# Nanobody mutations at the surface of a BrnT family toxin

The target was a bacterial BrnT family toxin: MNFEWDINKNISNQQKHGITFEEAQSIFDDLSAIIFEDNRFAYGEYRCIIIGQIYLETIQKYILGVVVYTERADTIRIISARKASKQERRLYE

The starting binder was a nanobody: QLQLVESGGGLVQAGGSMRLSCAASRNVSNSVVGWHRQAPGKQRELVAKISSSGIGYADSVKGRFTISRDNTKNTVYLQMNSLKVEDTAVYYCAAADFFGAANYWGQGTQVTVSS

In silico complex, binder last:
């Protein structure tokens, strides 16, 4: 499984949310992840949302996160990564 | 769409062994595939998973259970050794398919460990 992202989005995501896209890749190893299509499809772009565990190197622990991604052939393009809200955590539990 | 069909469950004595199989209707090499279980009155829990990056186990089964994959048969196996009464549950094969943006579940197979 291959991953890609916009370098500037990765930098801004780390600044805003404290999560790098390198760290966010770990969510794609979570068998318990919740995956669904983003119904807010815009401008011809298909997006997916995954709620699952992200390993954060800085604290050496998993947190529950939300990753927005799109599929391109055999590659996952990561668009954003953040911590899950309380509401989203209830979906995962 | 992806169909997952479990087989191999049944009754076994404590200390015994059993192998579960999960046949997938298509290639799952780009998915996380594995097993959950649910004992009566309990929450469903992860047992074992296999992905392109590796294999993971719940602490309660480490050293006793082994997950493996045969990609030529689109099948994932769970070898369960040194079974305990506490392993009694319905075992569900599951897949997280990131390219299809969907989770898939089998119908479950009962494993009963008698003392």
């Amino acid at each position: 499984m291959n991953f890609e992202w916009d370098i500037n989005k990765n930098i801004s995501n780390q600044q805003k949310h404290g999560i790098t896209f390198e760290e966010a890749q770990s969510i794609f190893d979570d068998l318990s992840a919740i995956i669904f299509e983003d119904n807010r499809f815009a401008y011809g772009e298909y997006r997916c949302i995954i709620i699952g565990q992200i390993y954060l190197e800085t604290i050496q622990k998993y947190i529950l996160g939300v990753v927005v991604y799109t599929e391109r052939a055999d590659t996952i393009r990561i668009i954003s990564a953040r911590k899950a809200s309380k509401q989203e955590r209830r979906l995962y539990e | 769409q992806l169909q997952l069909v479990e087989s191999g469950g049944g009754l076994v004595q404590a200390g015994g062994s059993m192998r579960l199989s999960c046949a997938a209707s298509r290639n799952v090499s780009n998915s996380v595939v594995g097993w959950h279980r649910q004992a009566p009155g309990k929450q469903r829990e992860l047992v074992a998973k296999i992905s392109s990056s590796g294999i993971g186990y719940a602490d309660s089964v480490k050293g006793r259970f082994t997950i493996s994959r045969d990609n030529t048969k689109n099948t994932v196996y769970l070898q369960m050794n040194s079974l305990k009464v506490e392993d009694t549950a319905v075992y569900y094969c599951a897949a997280a398919d990131f390219f299809g943006a969907a989770n898939y579940w089998g119908q479950g197979t009962q494993v009963t460990v008698s003392s």

The site joined a helix and loop around target D29 and L31 to a largely hydrophobic strand surface including I35, C48, I50 and Y69. The binder's CDR1 and CDR2 loops and framework met the first region, while CDR3 covered the second, with F98 at its center. Numbering is sequential along each chain, not an antibody scheme, and all mutations were in the binder.

Every structure and binding outcome here was predicted by computation, not measured. Each mutant was made from, and compared with, the best design so far, called the template.

## The strand backbone and target D29

N to Y at position 103 was predicted to weaken binding greatly. In CDR3, N103 had hydrogen-bonded to the backbone of target A33 and I35 and rested against I35. The mutant could not be placed reliably, perhaps because a bulky ring cannot reproduce a small amide's bonds to a backbone.

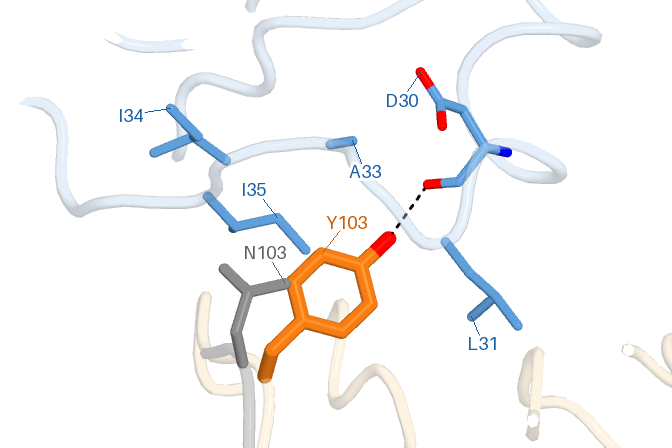
N to Y at position 103, with the old side chain in gray, the new in orange, and target residues including A33 and I35 in blue. Only one of the repeated predictions is pictured each time, with dashes for its possible hydrogen bonds; the discussion ignores those that don't recur across predictions.

S to D at position 51 also sharply weakened predicted binding. This CDR2 serine had hydrogen-bonded to target D29, and no dependable complex emerged after the swap. Aspartate probably replaced a hydrogen-bond donor with a repelling negative charge.

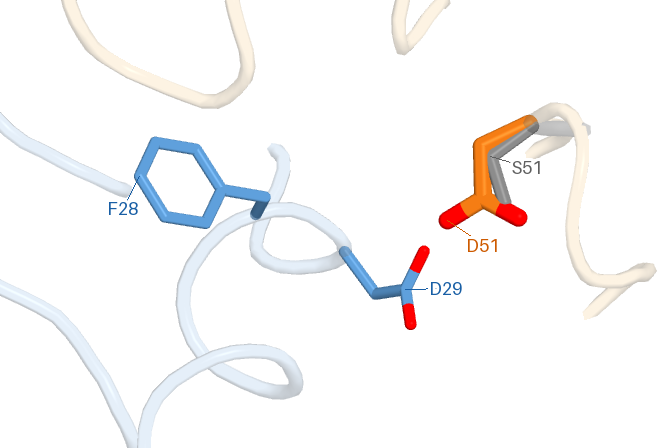
S to D at position 51, laid onto the template's pose beside target F28 and D29.

Together, V to W at position 32, F to I at position 98 and A to Y at position 101 were predicted to weaken binding severely. V32 in CDR1 had touched target D29 and L31, F98 had nestled among target M1, F28, I35, I50 and Y69, and A101 had met target C48. The mutant's placement was uncertain, and either crowding by the new rings or loss of the central one could have been responsible.

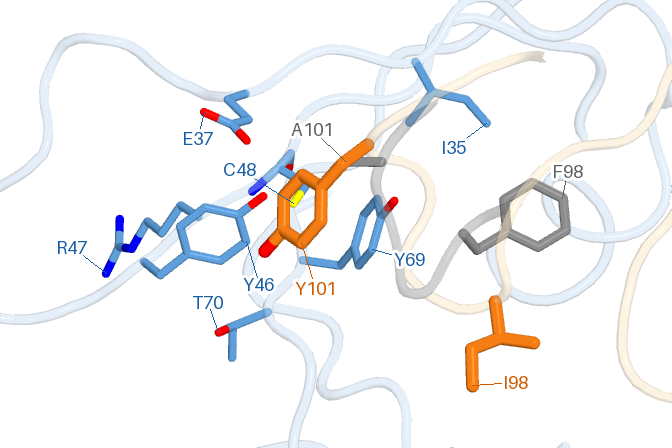
F to I at position 98 and A to Y at position 101, overlaid on the template's pose near target I35, C48 and Y69.

Predicted binding was far weaker with S to R at position 51, S to Y at position 52 and N to R at position 103. S52 had only grazed target M1, but S51 and N103 had both supplied hydrogen bonds. Longer side chains may not have fitted those short gaps, although there was no trustworthy complex to inspect.

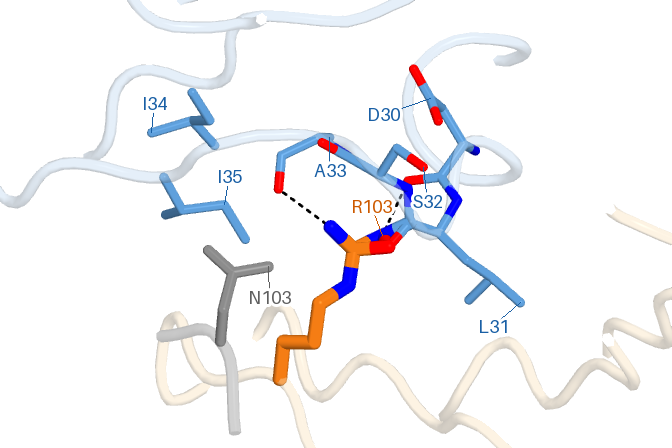
N to R at position 103, with target D30 through I35.

V to W at position 33, F to M at position 98 and N to W at position 103 likewise weakened modeled binding greatly. V33 in CDR1 had hardly reached target L31, whereas the two CDR3 residues had held the strands through aromatic packing and backbone bonds. No clear binding arrangement remained, and the three effects could not be separated.

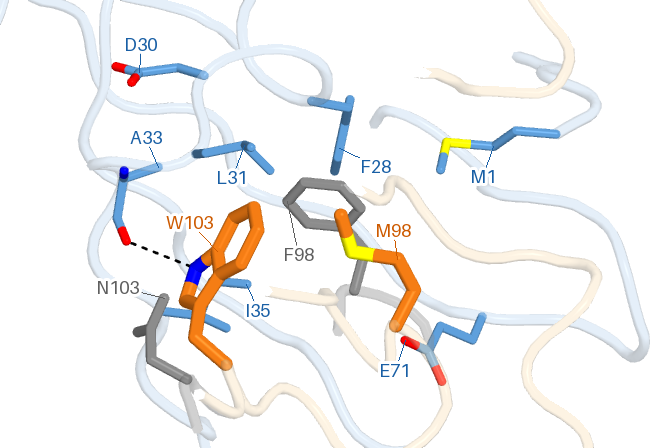
F to M at position 98 and N to W at position 103, near target F28, A33 and I35.

## The rim at target M1 and L31

S to D at position 52, paired with A to K at position 102, was predicted to strengthen binding, and this mutant became the template. Before and after, position 52 in CDR2 only brushed target M1, as position 102 in CDR3 did target I35. Binder F98 lost its packing against target Y69, so the contacts did not explain the gain.

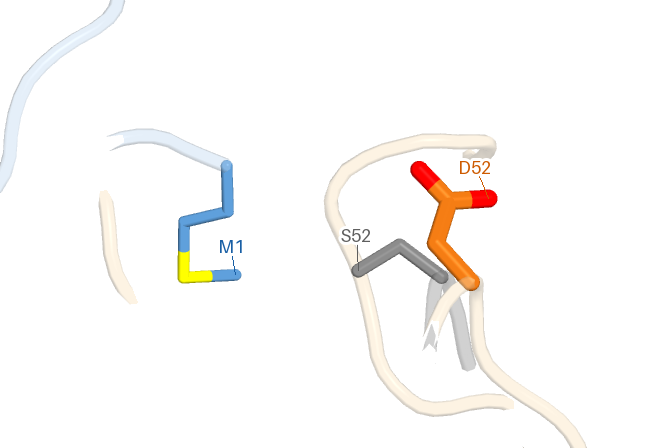
S to D at position 52, beside target M1.

V to L at position 32 strengthened predicted binding and was kept. Leucine retained valine's contacts with target D29 and L31 and also reached D30, suggesting that one more carbon filled the space better. Elsewhere, binder A101 gained target F36, while the losses included K49 packing against target L31 and the bond from S51 to target D29.

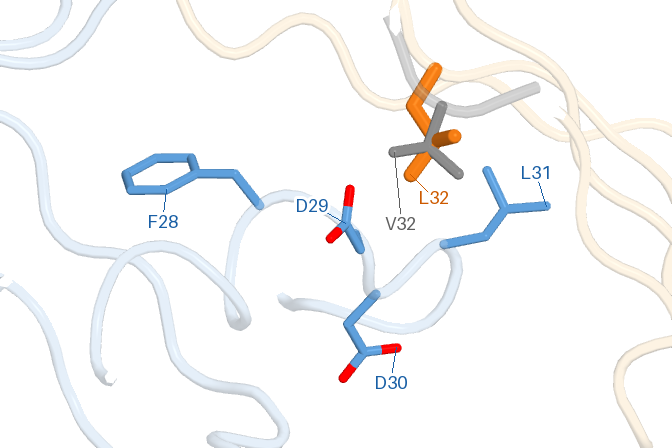
V to L at position 32, with target F28, D29, D30 and L31.

## CDR3 and its neighbors

A to P at position 101 was predicted to weaken binding markedly. The alanine had lain against target F36 and C48, and the mutant found no convincing position on the target. Proline restricts the backbone, which CDR3 may not have accommodated in this template.

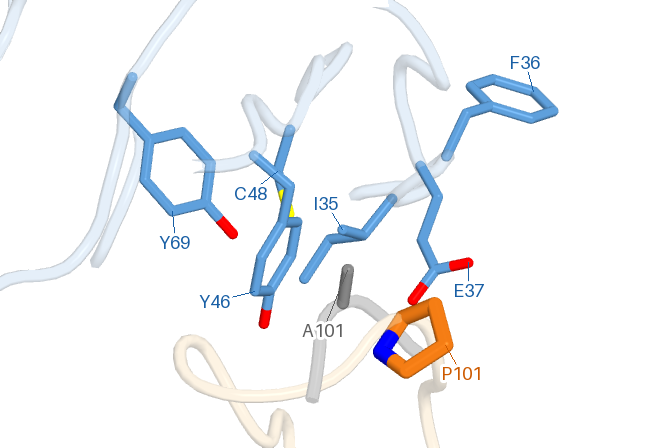
A to P at position 101, among target F36, E37, Y46 and C48.

Much weaker binding was also predicted for K to L at position 49, A to L at position 101 and K to E at position 102. Leucine could not replace the hydrogen bond from K49 in CDR2 to the backbone of target D29. The other mutations added bulk beside target F36 and C48 and reversed a peripheral charge. Without a reliable complex, the cause stayed open.

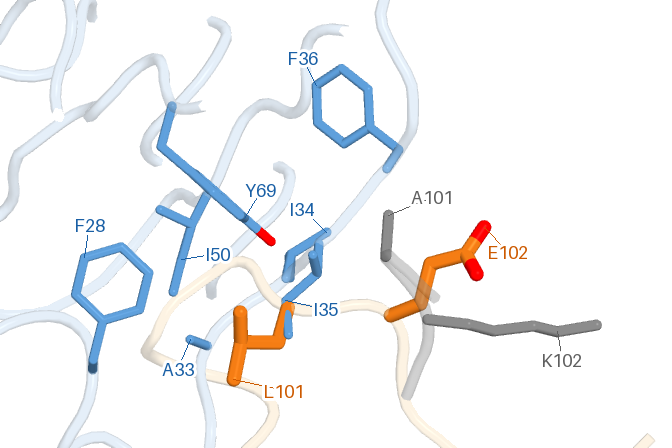
A to L at position 101 and K to E at position 102, laid onto the template's pose near target I35 and F36.

L to F at position 32 with A to I at position 94 weakened predicted binding by a wide margin. Both L32 and A94, at the base of CDR3, had touched target L31. Enlarging both may have crowded that leucine, though the mutant's orientation was too uncertain to tell.

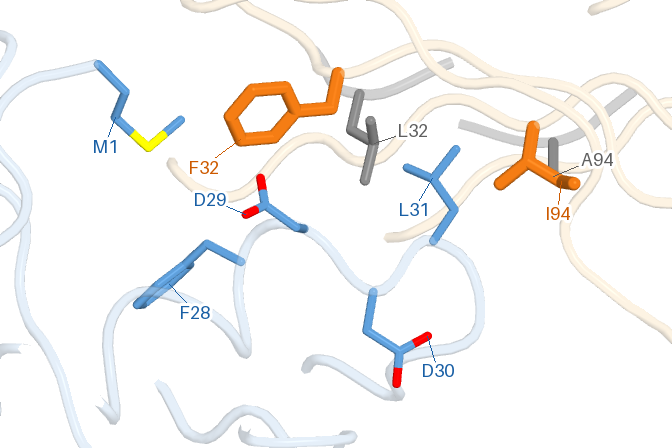
L to F at position 32 and A to I at position 94, around target D29, D30 and L31.

The mutant carrying N to Q at position 30, F to Y at position 98 and F to L at position 99 was predicted to bind far more weakly. Position 30 in CDR1 lost a faint contact with target M1. Y98 kept most of the old packing and added a hydrogen bond to the backbone of target F28. However, F99 had spanned target E71, D74, T75 and I76, while L99 reached only E71, and binder N103 lost its bond to target I35. These losses plausibly outweighed the new bond.

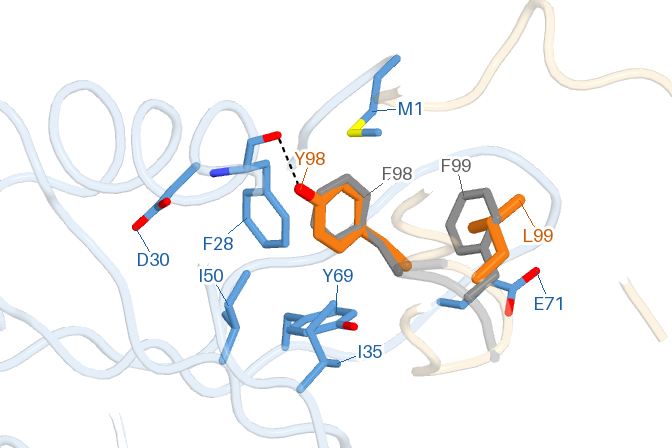
F to Y at position 98 and F to L at position 99, with target F28, Y69 and E71.

## The target helix and adjoining strands

V to T at position 33, S to R at position 53 and A to L at position 96 were predicted to strengthen binding, and all were carried forward. Where S53 in CDR2 had no lasting contact, R53 formed a salt bridge with target D29 and lay against M1 and F3. In CDR3, L96 turned alanine's glancing contacts with target L31 and I35 into packing, while position 33 stayed marginal. Binder D52 also gained a bond to the backbone of target M1. Charge pairing and hydrophobic filling may both have helped, but neither was tested alone.

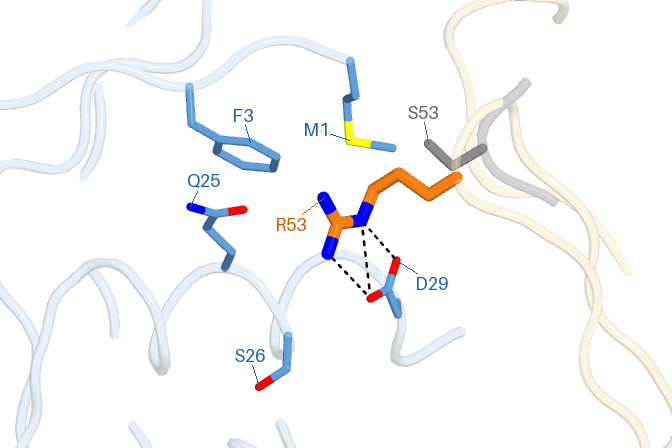
S to R at position 53, with target M1, F3, Q25 and D29.

S to M at position 31, Y to A at position 57 and A to P at position 101 strengthened predicted binding, giving a new template. Positions 31 in CDR1 and 57 in CDR2 made no consistent target contact before or after. P101 kept alanine's contacts with target F36, E37 and C48 and added I35 and Y46, while the backbone of binder G100 bonded to target Y46. Since proline had fared badly earlier, its fit apparently depended on the intervening or accompanying mutations.

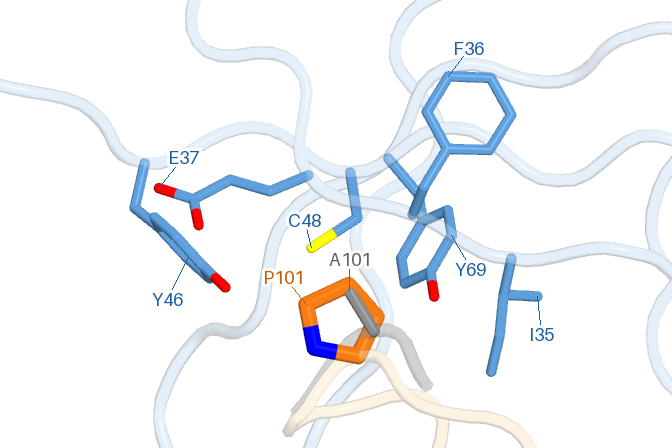
A to P at position 101, beside target I35, F36, E37, Y46 and C48.

F to Y at position 98, F to H at position 99 and P to S at position 101 were predicted to weaken binding substantially. Y98 again bonded to the backbone of target F28, but lost packing against I35, I50 and Y69. H99 hydrogen-bonded to target E71 while giving up D74, T75 and I76, and S101 retained only target F36 and E37. New polar bonds seemed a poor exchange for broad nonpolar contact.

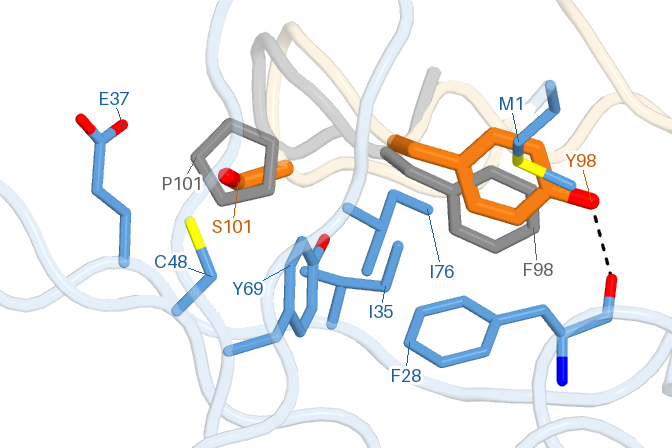
F to Y at position 98 and P to S at position 101, near target F28, I35, E37 and Y69.

## Around target I35 and L31

K to A at position 102 left predicted binding essentially unchanged, and the template kept its lysine. Either side chain merely skimmed target I35, suggesting that the charge mattered little here.

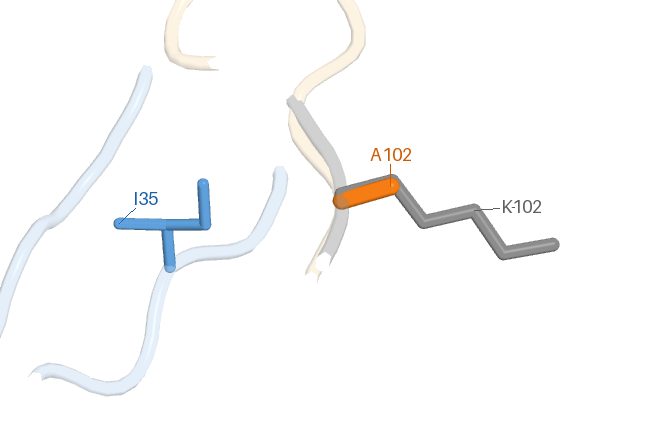
K to A at position 102, beside target I35.

With A to W at position 94, binding was predicted to weaken drastically. Alanine had fitted against target L31, as had binder framework residues H36 and L46. The mutant yielded no credible complex, probably because this enclosed spot lacked room for tryptophan.

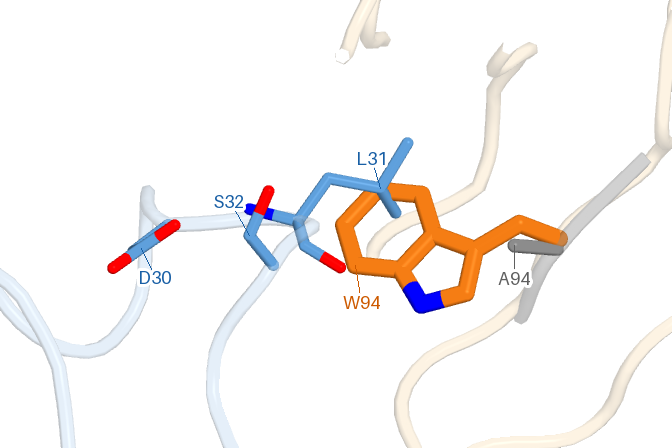
A to W at position 94, overlaid on the template's pose near target D30, L31 and S32.

Two reversions, L to V at position 32 and P to A at position 101, weakened predicted binding and were not kept. V32 touched only target L31, A101 touched only target C48, and the bond from binder G100 to target Y46 disappeared. This supported the value of leucine and proline as a pair without separating their contributions.

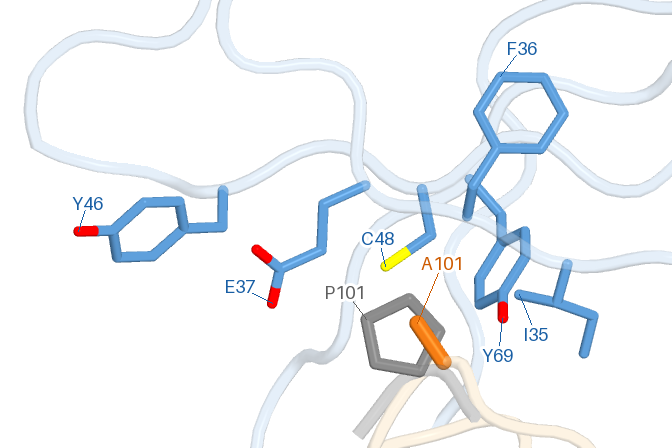
P to A at position 101, with target I35, F36, E37, Y46 and C48.

## The whole interface

The best design, predicted to bind far more strongly than the start, carried M31, L32, T33, D52, R53, A57, L96, P101 and K102: QLQLVESGGGLVQAGGSMRLSCAASRNVSNMLTGWHRQAPGKQRELVAKISDRGIGAADSVKGRFTISRDNTKNTVYLQMNSLKVEDTAVYYCAALDFFGPKNYWGQGTQVTVSS

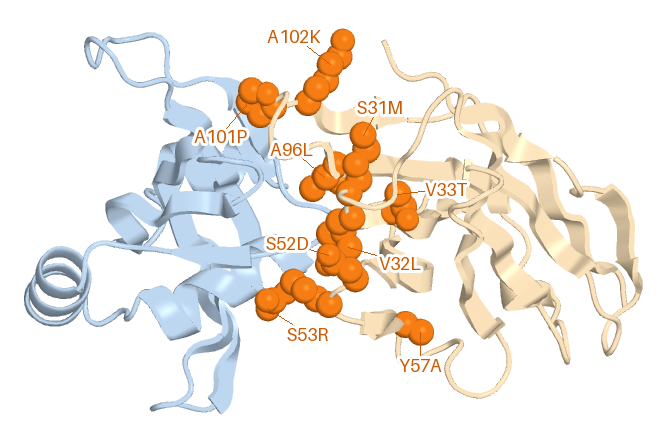
The final complex, with the target in pale blue, the binder in pale orange, and side chains that differ from the start as orange spheres.

On the target's strands, the predictions favored broad hydrophobic coverage from phenylalanines at binder positions 98 and 99, with a compact asparagine at 103 bonding to the backbone of target A33 and I35. Proline at 101 extended that coverage, but only in a suitable sequence background.

Around target L31, they favored medium-sized aliphatic residues, leucines at binder positions 32 and 96, alongside a small alanine at 94 and the framework's H36 and L46. Target D29 was best matched by positive side chains, binder K49 for its backbone and R53 for its charge, with binder D52 nearby bonding to target M1. Position 102 accepted lysine or alanine.

The predictions argued against an acid at binder position 51, large rings at 94 or 103, and combinations that put an aromatic residue at 32 or traded CDR3 packing for isolated hydrogen bonds.